The target is a DUF6270 domain-containing protein from Lactococcus lactis.

Target sequence: MKNRVAIIGSDLSKELFDKSKSNFEVVLYRKNLSLISLMAKAVDYNFNQLDKGISFEKAEQILNELDKEILSSLIVAQPDLLLLDFYSDVFHGVVETQDQSFLTNSFENMAEVYSFSNIKVKRVLNSNHSVQEFINYSSLWCKAFNLFIEFVKKYLPNTVILINTVEFFKELGFKSNMSQVWERFNEYAQKKGIPIINHNSTEISQYLRKEKAEISEASLKYNLIRNASFSEGKKY

Starting binder: MRISKEIEKFMLGDRSDEFFVTSFEDLVESLKKNFDDLFDDFGRDDLIEFLKNFGMSEDEIDEIFSRLS

Co-folded model of the target and the binder:
Amino acid sequence: MKNRVAIIGSDLSKELFDKSKSNFEVVLYRKNLSLISLMAKAVDYNFNQLDKGISFEKAEQILNELDKEILSSLIVAQPDLLLLDFYSDVFHGVVETQDQSFLTNSFENMAEVYSFSNIKVKRVLNSNHSVQEFINYSSLWCKAFNLFIEFVKKYLPNTVILINTVEFFKELGFKSNMSQVWERFNEYAQKKGIPIINHNSTEISQYLRKEKAEISEASLKYNLIRNASFSEGKKY
Amino acid sequence: MRISKEIEKFMLGDRSDEFFVTSFEDLVESLKKNFDDLFDDFGRDDLIEFLKNFGMSEDEIDEIFSRLS
């Protein structure tokens, strides 16, 4: 039976699983999506305006993000592995809407595209323009990350979470402060107990086998406690 | 699929417009509030380098550290 993987991140994370003989099946993939956006409320839009000059793939990605469907899709998917990378959080930033939601600013002029789609853009927020902007942006990001991890731990209790570091920021022409933001977000996730990888799918498979054994032991202990409480008339 | 009422407690709430705060005092206050989240593993030199990479002058950095101590 293949390990079922959900990916929220970049094509670089998706590529770890592209082999046809992989022990993994990618059951959910959302690229160009900021954690700030996915934890924000749904955004009203005019569908006819979204079709102007945007490819089918980009339009589908935008619609999924406007609907904020990822949390419900994760609950349905119940993956064995949730692989994250923070590429969009660092490189793209977000567009804040007038109704106090957020959308990933994933392509040049995306704020303009949203405005053409009758979405009322308030401002663009980036990770790296100034110390003050970084502090405010990262505070928002940390809040979104914490809420997302709390959600995953509550509704996906058998899912292993991993962070993939994307090594190519400097090679893609990013400013040095983007690399520092990248490091800060990855260190924040590690501080919260989420493992970071910078490796191929073989090392992910080895890690997942270890974590599945530990999760199975925890699940067995929880079930024994719950069953004992049920026998005494107390249930979880 | 609709997000249940239970899931809504995990969503981001309203956001302050404090992003336009331009005073140095508000910057120092923001650094204090975020220090444990993002910089708790930083030594003094690490934070100085970070602030320099975001374009802060040595005088501004010295002022920040005088207020943090």

All structures and binding effects here are computed rather than measured, and may be mistaken.

Q: True or false: F10I/D17Q/E49Q/F54L in the starting binder strengthens predicted binding.

A: False; predicted binding gets much weaker, with no reliable pose. In the parent (the best design so far), Phe10 rests against target Phe151 and Tyr155, Phe54 against Val131 and Phe134, and Asp17 forms salt bridges with Lys122 and Arg123. Losing either ring or the charge could be responsible.

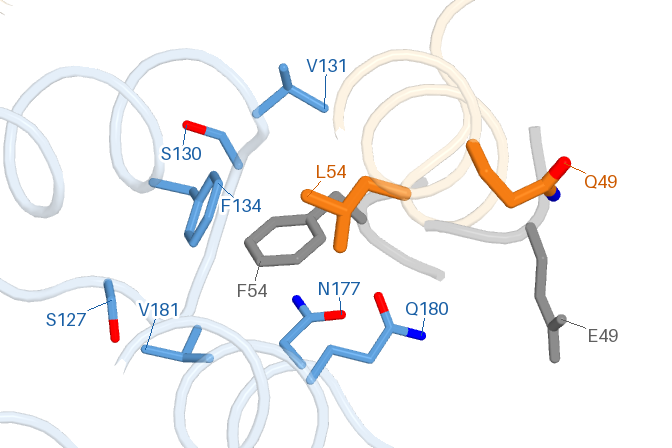
F54L and E49Q near target Val131, Phe134 and Gln180, with old side chains gray, new ones orange and target residues blue. Throughout, dashed lines are the polar contacts of just the one model drawn; the text follows the consensus of the predictions, so the two can differ.

Q: If you tried L12D/F39L in the binder, what outcome would you anticipate?

A: A steep predicted decline. The parent's loop residue Leu12 nestles among target Ile36, Met39, Phe102, Leu140 and Leu147, greasy surroundings that probably reject a charged aspartate. The variant cannot be placed confidently, and replacing Phe39, which meets target Phe134 and Arg184, may also hurt.

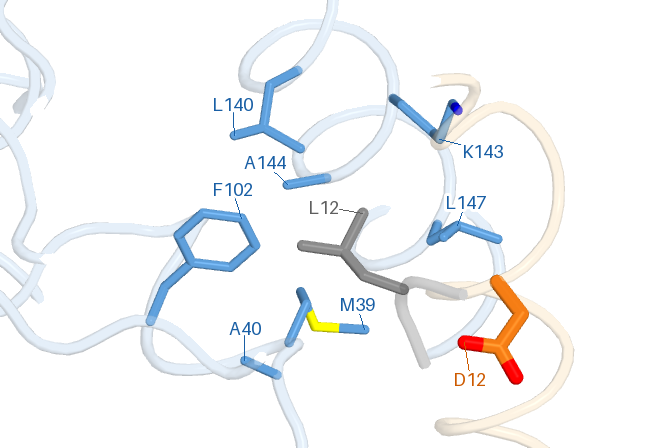
L12D overlaid on the parent's pose, among target Met39, Phe102, Leu140 and Leu147.

Q: If L12I/R15Y/L38H/F39L went into the binder, would the complex be more or less stable?

A: Far less stable, as modelled, with no dependable pose. Isoleucine keeps position 12 hydrophobic but branches closer to the backbone, which may spoil the fit. Histidine brings polarity where Leu38, in the binder's second helix, lies against target Phe134, Cys142 and Tyr188.

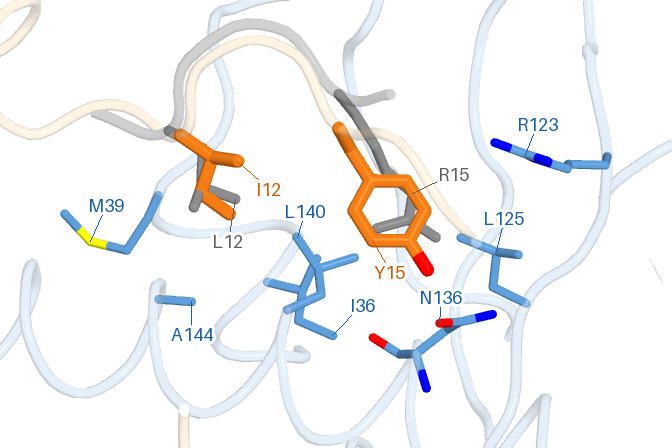
L12I and R15Y with target Ile36, Met39, Leu125 and Leu140.

Q: True or false: E6R/D14N/E18R/F50L improves predicted binding.

A: False; it weakens sharply, and the pose becomes uncertain. The parent's Phe50, in the third helix, covers target Phe134 and Gln180, while Asp14 meets target Gln100. Glu6 and Glu18 make little or no contact. Either the lost ring or the large shift toward positive charge could matter.

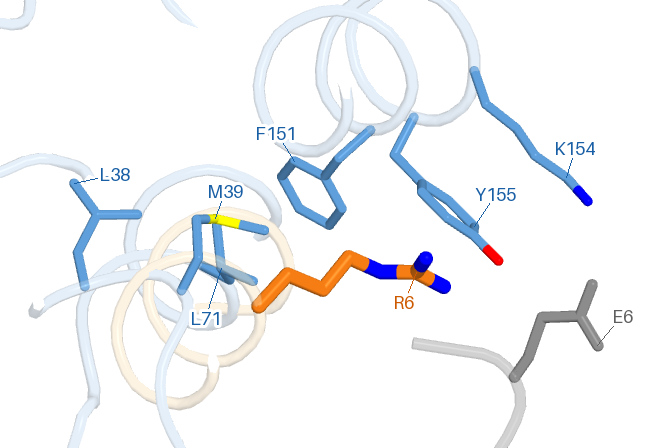
E6R overlaid on the parent's pose, near target Phe151, Lys154 and Tyr155.

Q: What would you expect from D40E/F54S?

A: A decline in predicted binding. Glu40 preserves the salt bridge to target Lys191. Ser54 gains a hydrogen bond to target Asn177 but gives up the ring's packing on Asn128 and Phe134, and binder Leu38 and Phe39 lose contacts too. A small polar group seems a poor exchange for aromatic bulk.

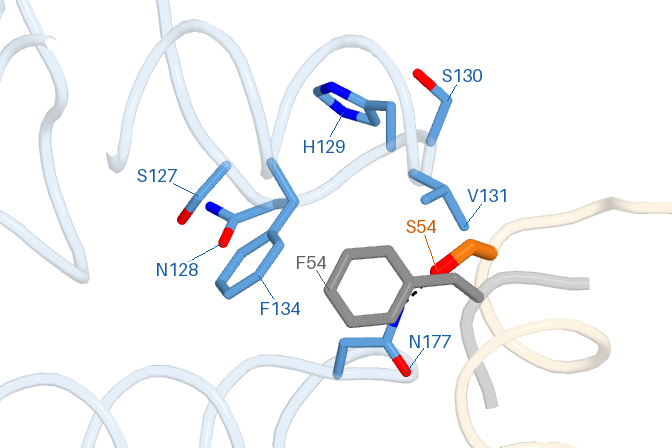
F54S beside target Ser130, Val131, Phe134 and Asn177.

Q: Would D17E/F50A make the complex more or less stable?

A: Much less stable in the prediction, which finds no convincing pose. Alanine probably cannot span target Phe134 and Gln180 as Phe50 does. Glu17 keeps its charge, but its extra length might disturb the pairing with target Lys122 and Arg123.

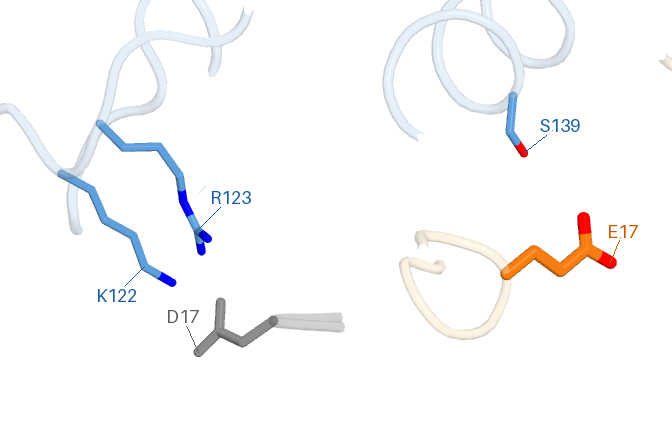
D17E overlaid on the parent's pose, beside target Lys122 and Arg123.

Q: True or false: R2F/L12V/T22L/F42Q strengthens predicted binding.

A: False; it falls greatly, leaving no trustworthy pose. Valine may underfill the hydrophobic site of Leu12, and glutamine removes the Phe42 ring that lies on target Arg184. Binder Arg2 and Thr22 only graze the target, making them less obvious suspects.

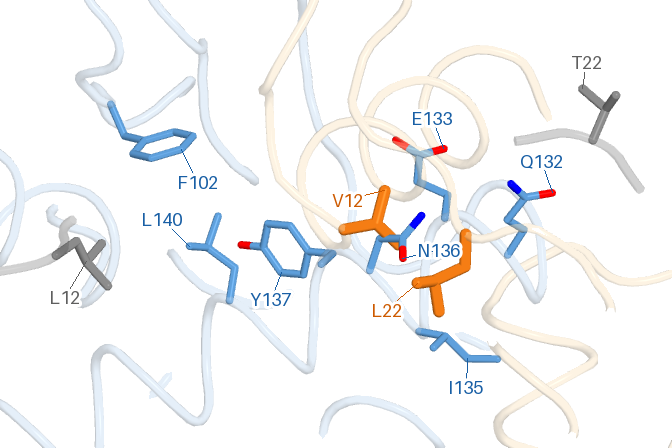
L12V and T22L overlaid on the parent's pose, with target Phe102, Gln132 and Leu140.

Q: If you tried E6F/F10D/F19D/L31I, what would you anticipate?

A: Essentially no predicted change, so the parent stays. Asp10 gives up the ring's contacts with target Glu150, Phe151, Lys154 and Tyr155, and Ile31 leaves target Ile135. Those contacts may be dispensable, or offset: binder Ile3 now reaches target Leu71, and binder Lys9 and Asp17 no longer sit near like charges.

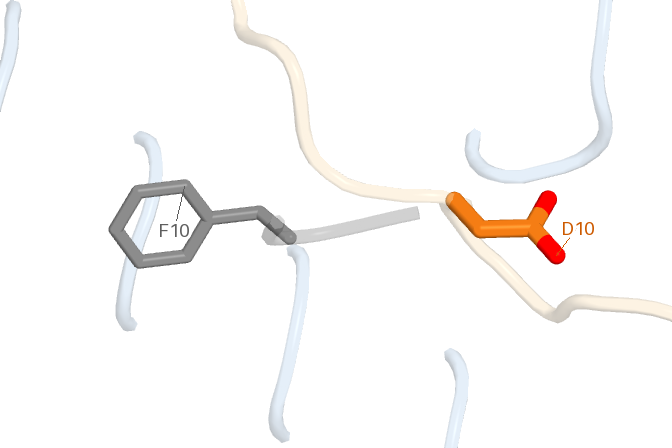
F10D, with the parent overlaid on the new pose and no target residue near enough to draw.

Q: With L12Y/D37F/L38W/F42D, would the complex be more or less stable?

A: Far less stable by prediction, with no settled pose. Both binder leucines already fit against hydrophobic target residues, so larger rings may crowd their sites. Asp37 also contacts target Tyr188, and Phe42 target Arg184, so the cause cannot be isolated.

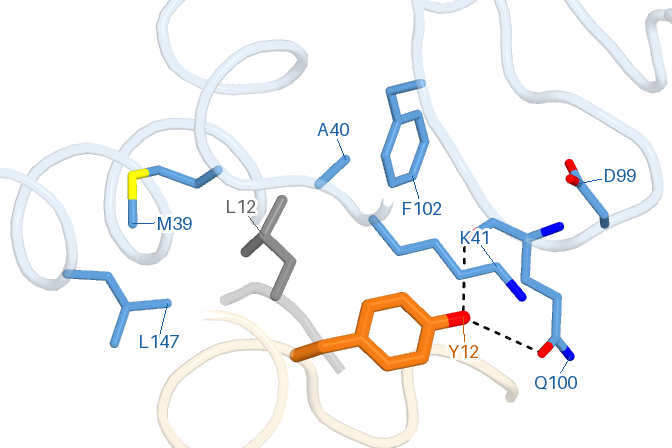
L12Y among target Met39, Ala40, Phe102 and Leu147.

Q: True or false: E8K/R15V strengthens predicted binding.

A: True, it improves greatly, and this design becomes the parent. In the binder's loop, Arg15 touches target Phe102, whereas Val15 engages both Phe102 and Leu140. A compact nonpolar side chain plausibly suits that patch better than a long charged one. Farther away, binder Phe54 gains a backbone hydrogen bond with target Val131. Position 8 has no lasting contact before or after, though a contribution from Lys8 cannot be excluded.

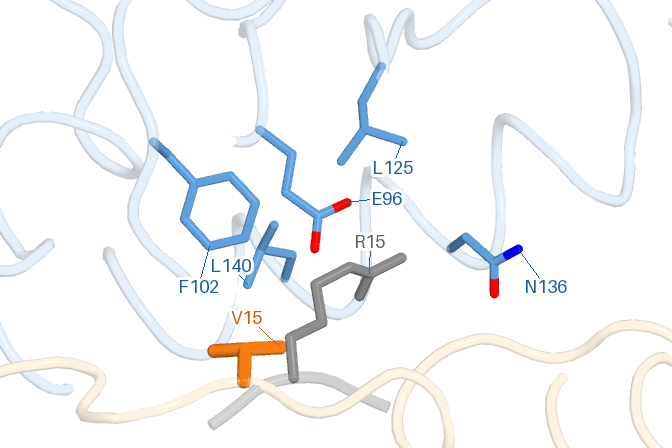
R15V beside target Phe102, Leu125 and Leu140.

Q: What outcome would you anticipate for G13E/L38Q?

A: A large predicted decline. Gln38 touches target Tyr188 but loses leucine's packing on Phe134 and its backbone hydrogen bond to Arg184, suggesting that polarity fits poorly here. Glu13 finds no steady partner and may restrict the loop, where neighboring Asp14 loses a salt bridge to target Lys41.

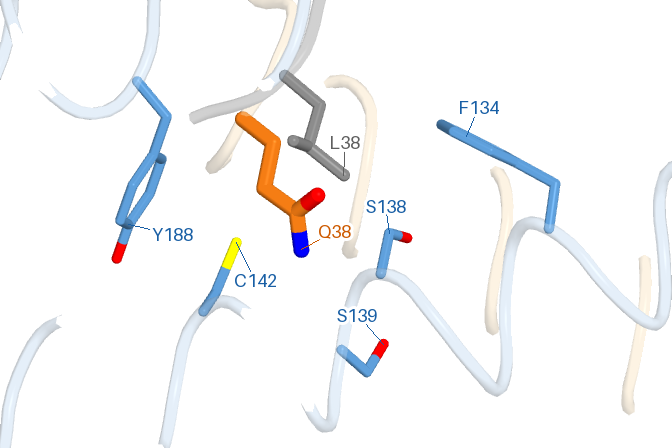
L38Q among target Phe134, Cys142 and Tyr188.

Q: If K5D/V21A went into the binder, would the complex be more or less stable?

A: Much less stable, as computed, and without a reliable pose. The contacts do not explain this: the parent's Lys5 has no steady partner, and Val21 bonds to target Asn136 through its backbone, which alanine retains.

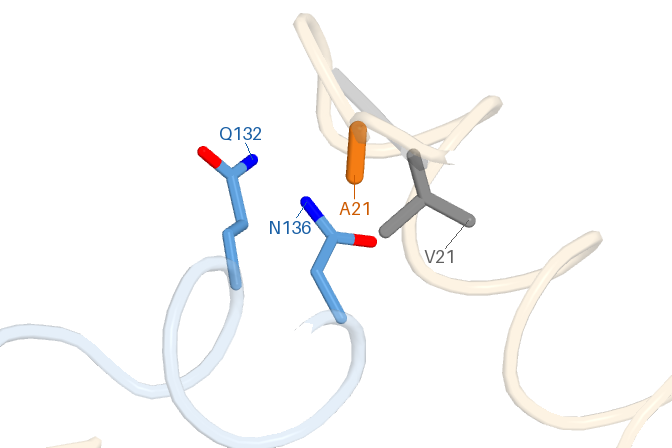
V21A near target Gln132 and Asn136.

Q: True or false: E6D/D17E/F20K/F42M tightens predicted binding.

A: False; it gets weaker. The parent's Phe20 lies across target Arg123, Leu125, Asn136 and Leu140, while Lys20 merely brushes Asn136. Glu17 loses the salt bridges to target Lys122 and Arg123, and Asp6 the hydrogen bond to target Tyr155. Any of these losses could contribute; Met42 still meets target Arg184.

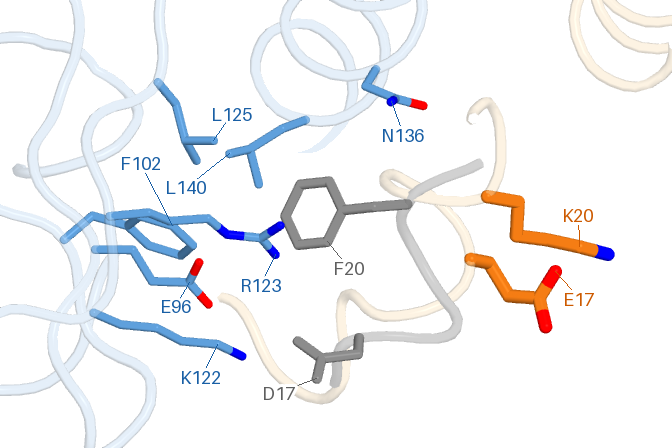
F20K and D17E with target Lys122, Arg123, Leu125 and Asn136.

Q: If you tried K5D/I7F, what would you expect?

A: A predicted decline. In the binder's first helix, Ile7 contacts target Leu71 and Ile75. Phe7 keeps Ile75 and trades Leu71 for Phe151 and Tyr155, while position 5 stays unengaged. The contacts offer no clear cause, but touching more residues evidently guarantees nothing.

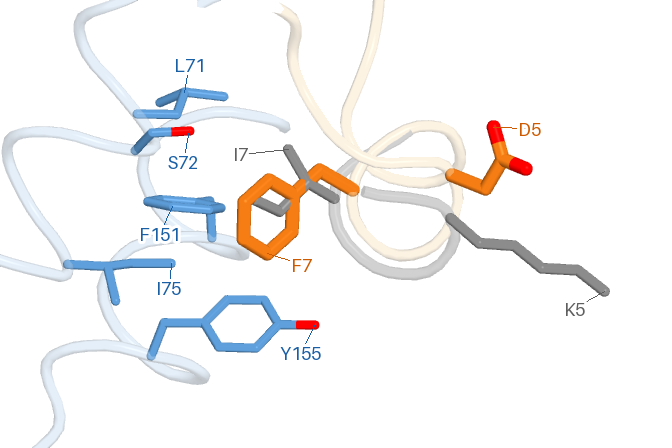
I7F and K5D with target Leu71, Ile75, Phe151 and Tyr155.

Q: Would F19W/L27Y leave the complex more or less stable?

A: Far less stable in the model, which cannot place the binder confidently. The parent's Phe19 sits on target Ser139 and Leu140, and Leu27 on target Val131 and Gln132. Both replacements add bulk and a polar group, which one or both sites may not accommodate.

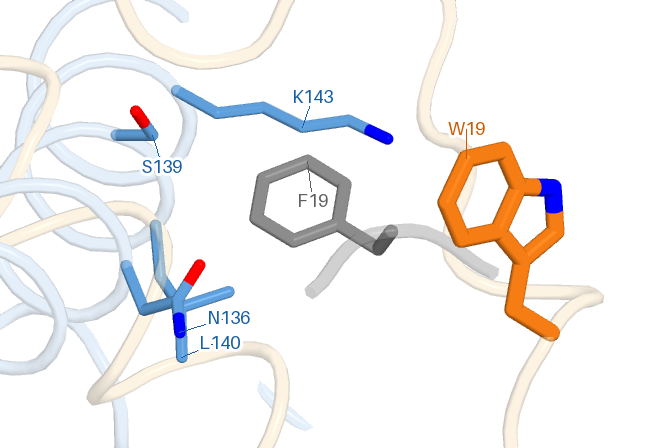
F19W overlaid on the parent's pose, near target Ser139, Leu140 and Lys143.

Q: True or false: F10Y/D37P/F50V/F54K strengthens predicted binding.

A: False; it drops steeply, with no credible pose. The parent's Phe50 and Phe54 both press on target Phe134 and Gln180, so shrinking one and charging the other probably undoes that cluster. Proline may also distort the second helix, where Asp37 bonds through its backbone to target Lys191.

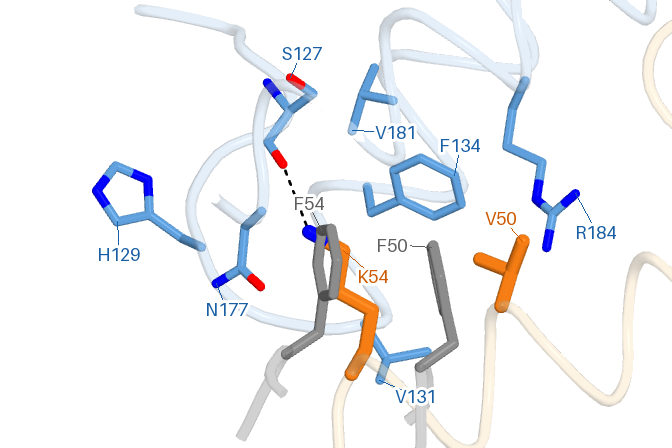
F54K and F50V near target Val131, Phe134 and Val181.

Q: What would you anticipate from G13Y/F20R/L31V/F50V?

A: A severe predicted decline, with the pose left uncertain. Arg20 would bring positive charge beside target Arg123, and Val50 removes the ring from target Phe134. These seem likelier causes than replacing binder Gly13 and Leu31, which only skim the target, but this round cannot separate them.

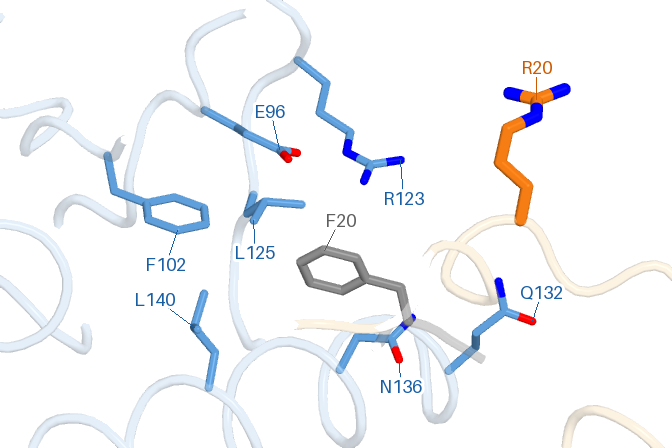
F20R overlaid on the parent's pose, near target Arg123, Leu125 and Leu140.

Q: If K5D/V21A/D26E/S30M went into the binder, would the complex be more or less stable?

A: More stable, as predicted, and all four substitutions are kept. In the second helix, Ser30 hardly reaches target Ile135, whereas the longer, nonpolar Met30 packs against it. Ala21 keeps the backbone hydrogen bond to target Asn136 and adds one to Gln132. Asp5 and Glu26 have no steady partners. Since K5D/V21A alone fares badly, D26E, S30M or both appear to make the difference, with the contacts pointing toward Met30.

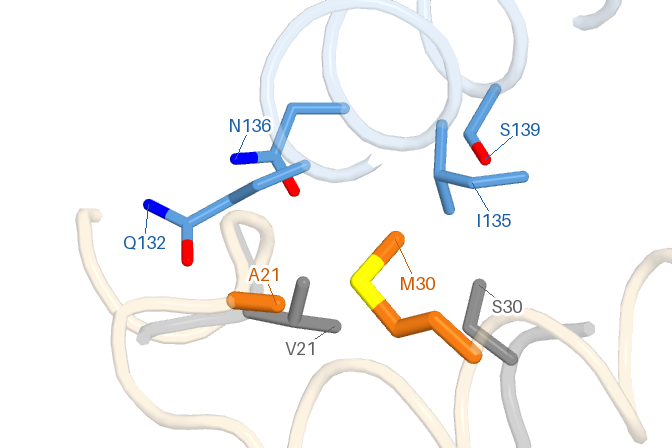
V21A and S30M with target Gln132, Ile135 and Asn136.

The best design overall carries K5D/E8K/R15V/V21A/D26E/S30M and is predicted to bind far better than the start, with a confidently modelled interface.

Final binder: MRISDEIKKFMLGDVSDEFFATSFEELVEMLKKNFDDLFDDFGRDDLIEFLKNFGMSEDEIDEIFSRLS

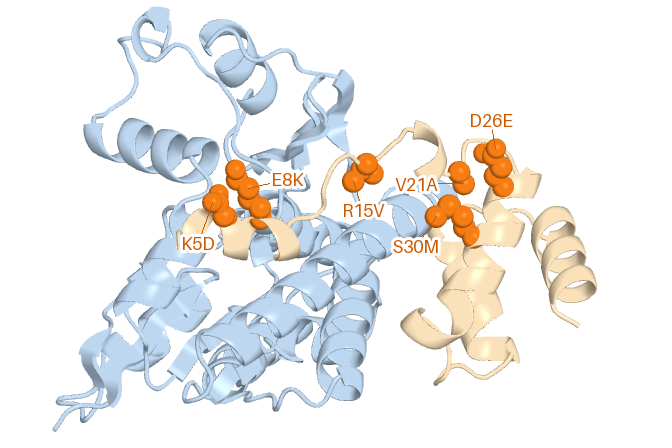
The whole final complex, with the target pale blue, the binder pale orange and side chains that differ from the start as orange spheres.

The predictions favor hydrophobic side chains of well-matched size, though substitutions come in groups and each position's role is an inference. In the binder's first long loop, they favor Leu12 in the site lined by target Met39 and Leu147, a compact Val15 on target Phe102 and Leu140, and Phe20 across target Arg123 and Leu125. Farther along, they favor Leu27 and Met30 against target Ile135, and Leu38, Phe39, Phe50 and Phe54 around target Phe134. Acidic residues complete the interface: Asp17 pairs with target Lys122 and Arg123, Asp14 with Lys41, Asp40 with Lys191 and Asp41 with Arg184.

Binder Phe10, Phe19 and Leu31 appear more negotiable, at least in the starting design. The predictions disfavor reshaping or charging Leu12, making position 38 polar or bulky, lengthening Asp17, placing a positive charge at position 20, and removing the rings at positions 50 and 54.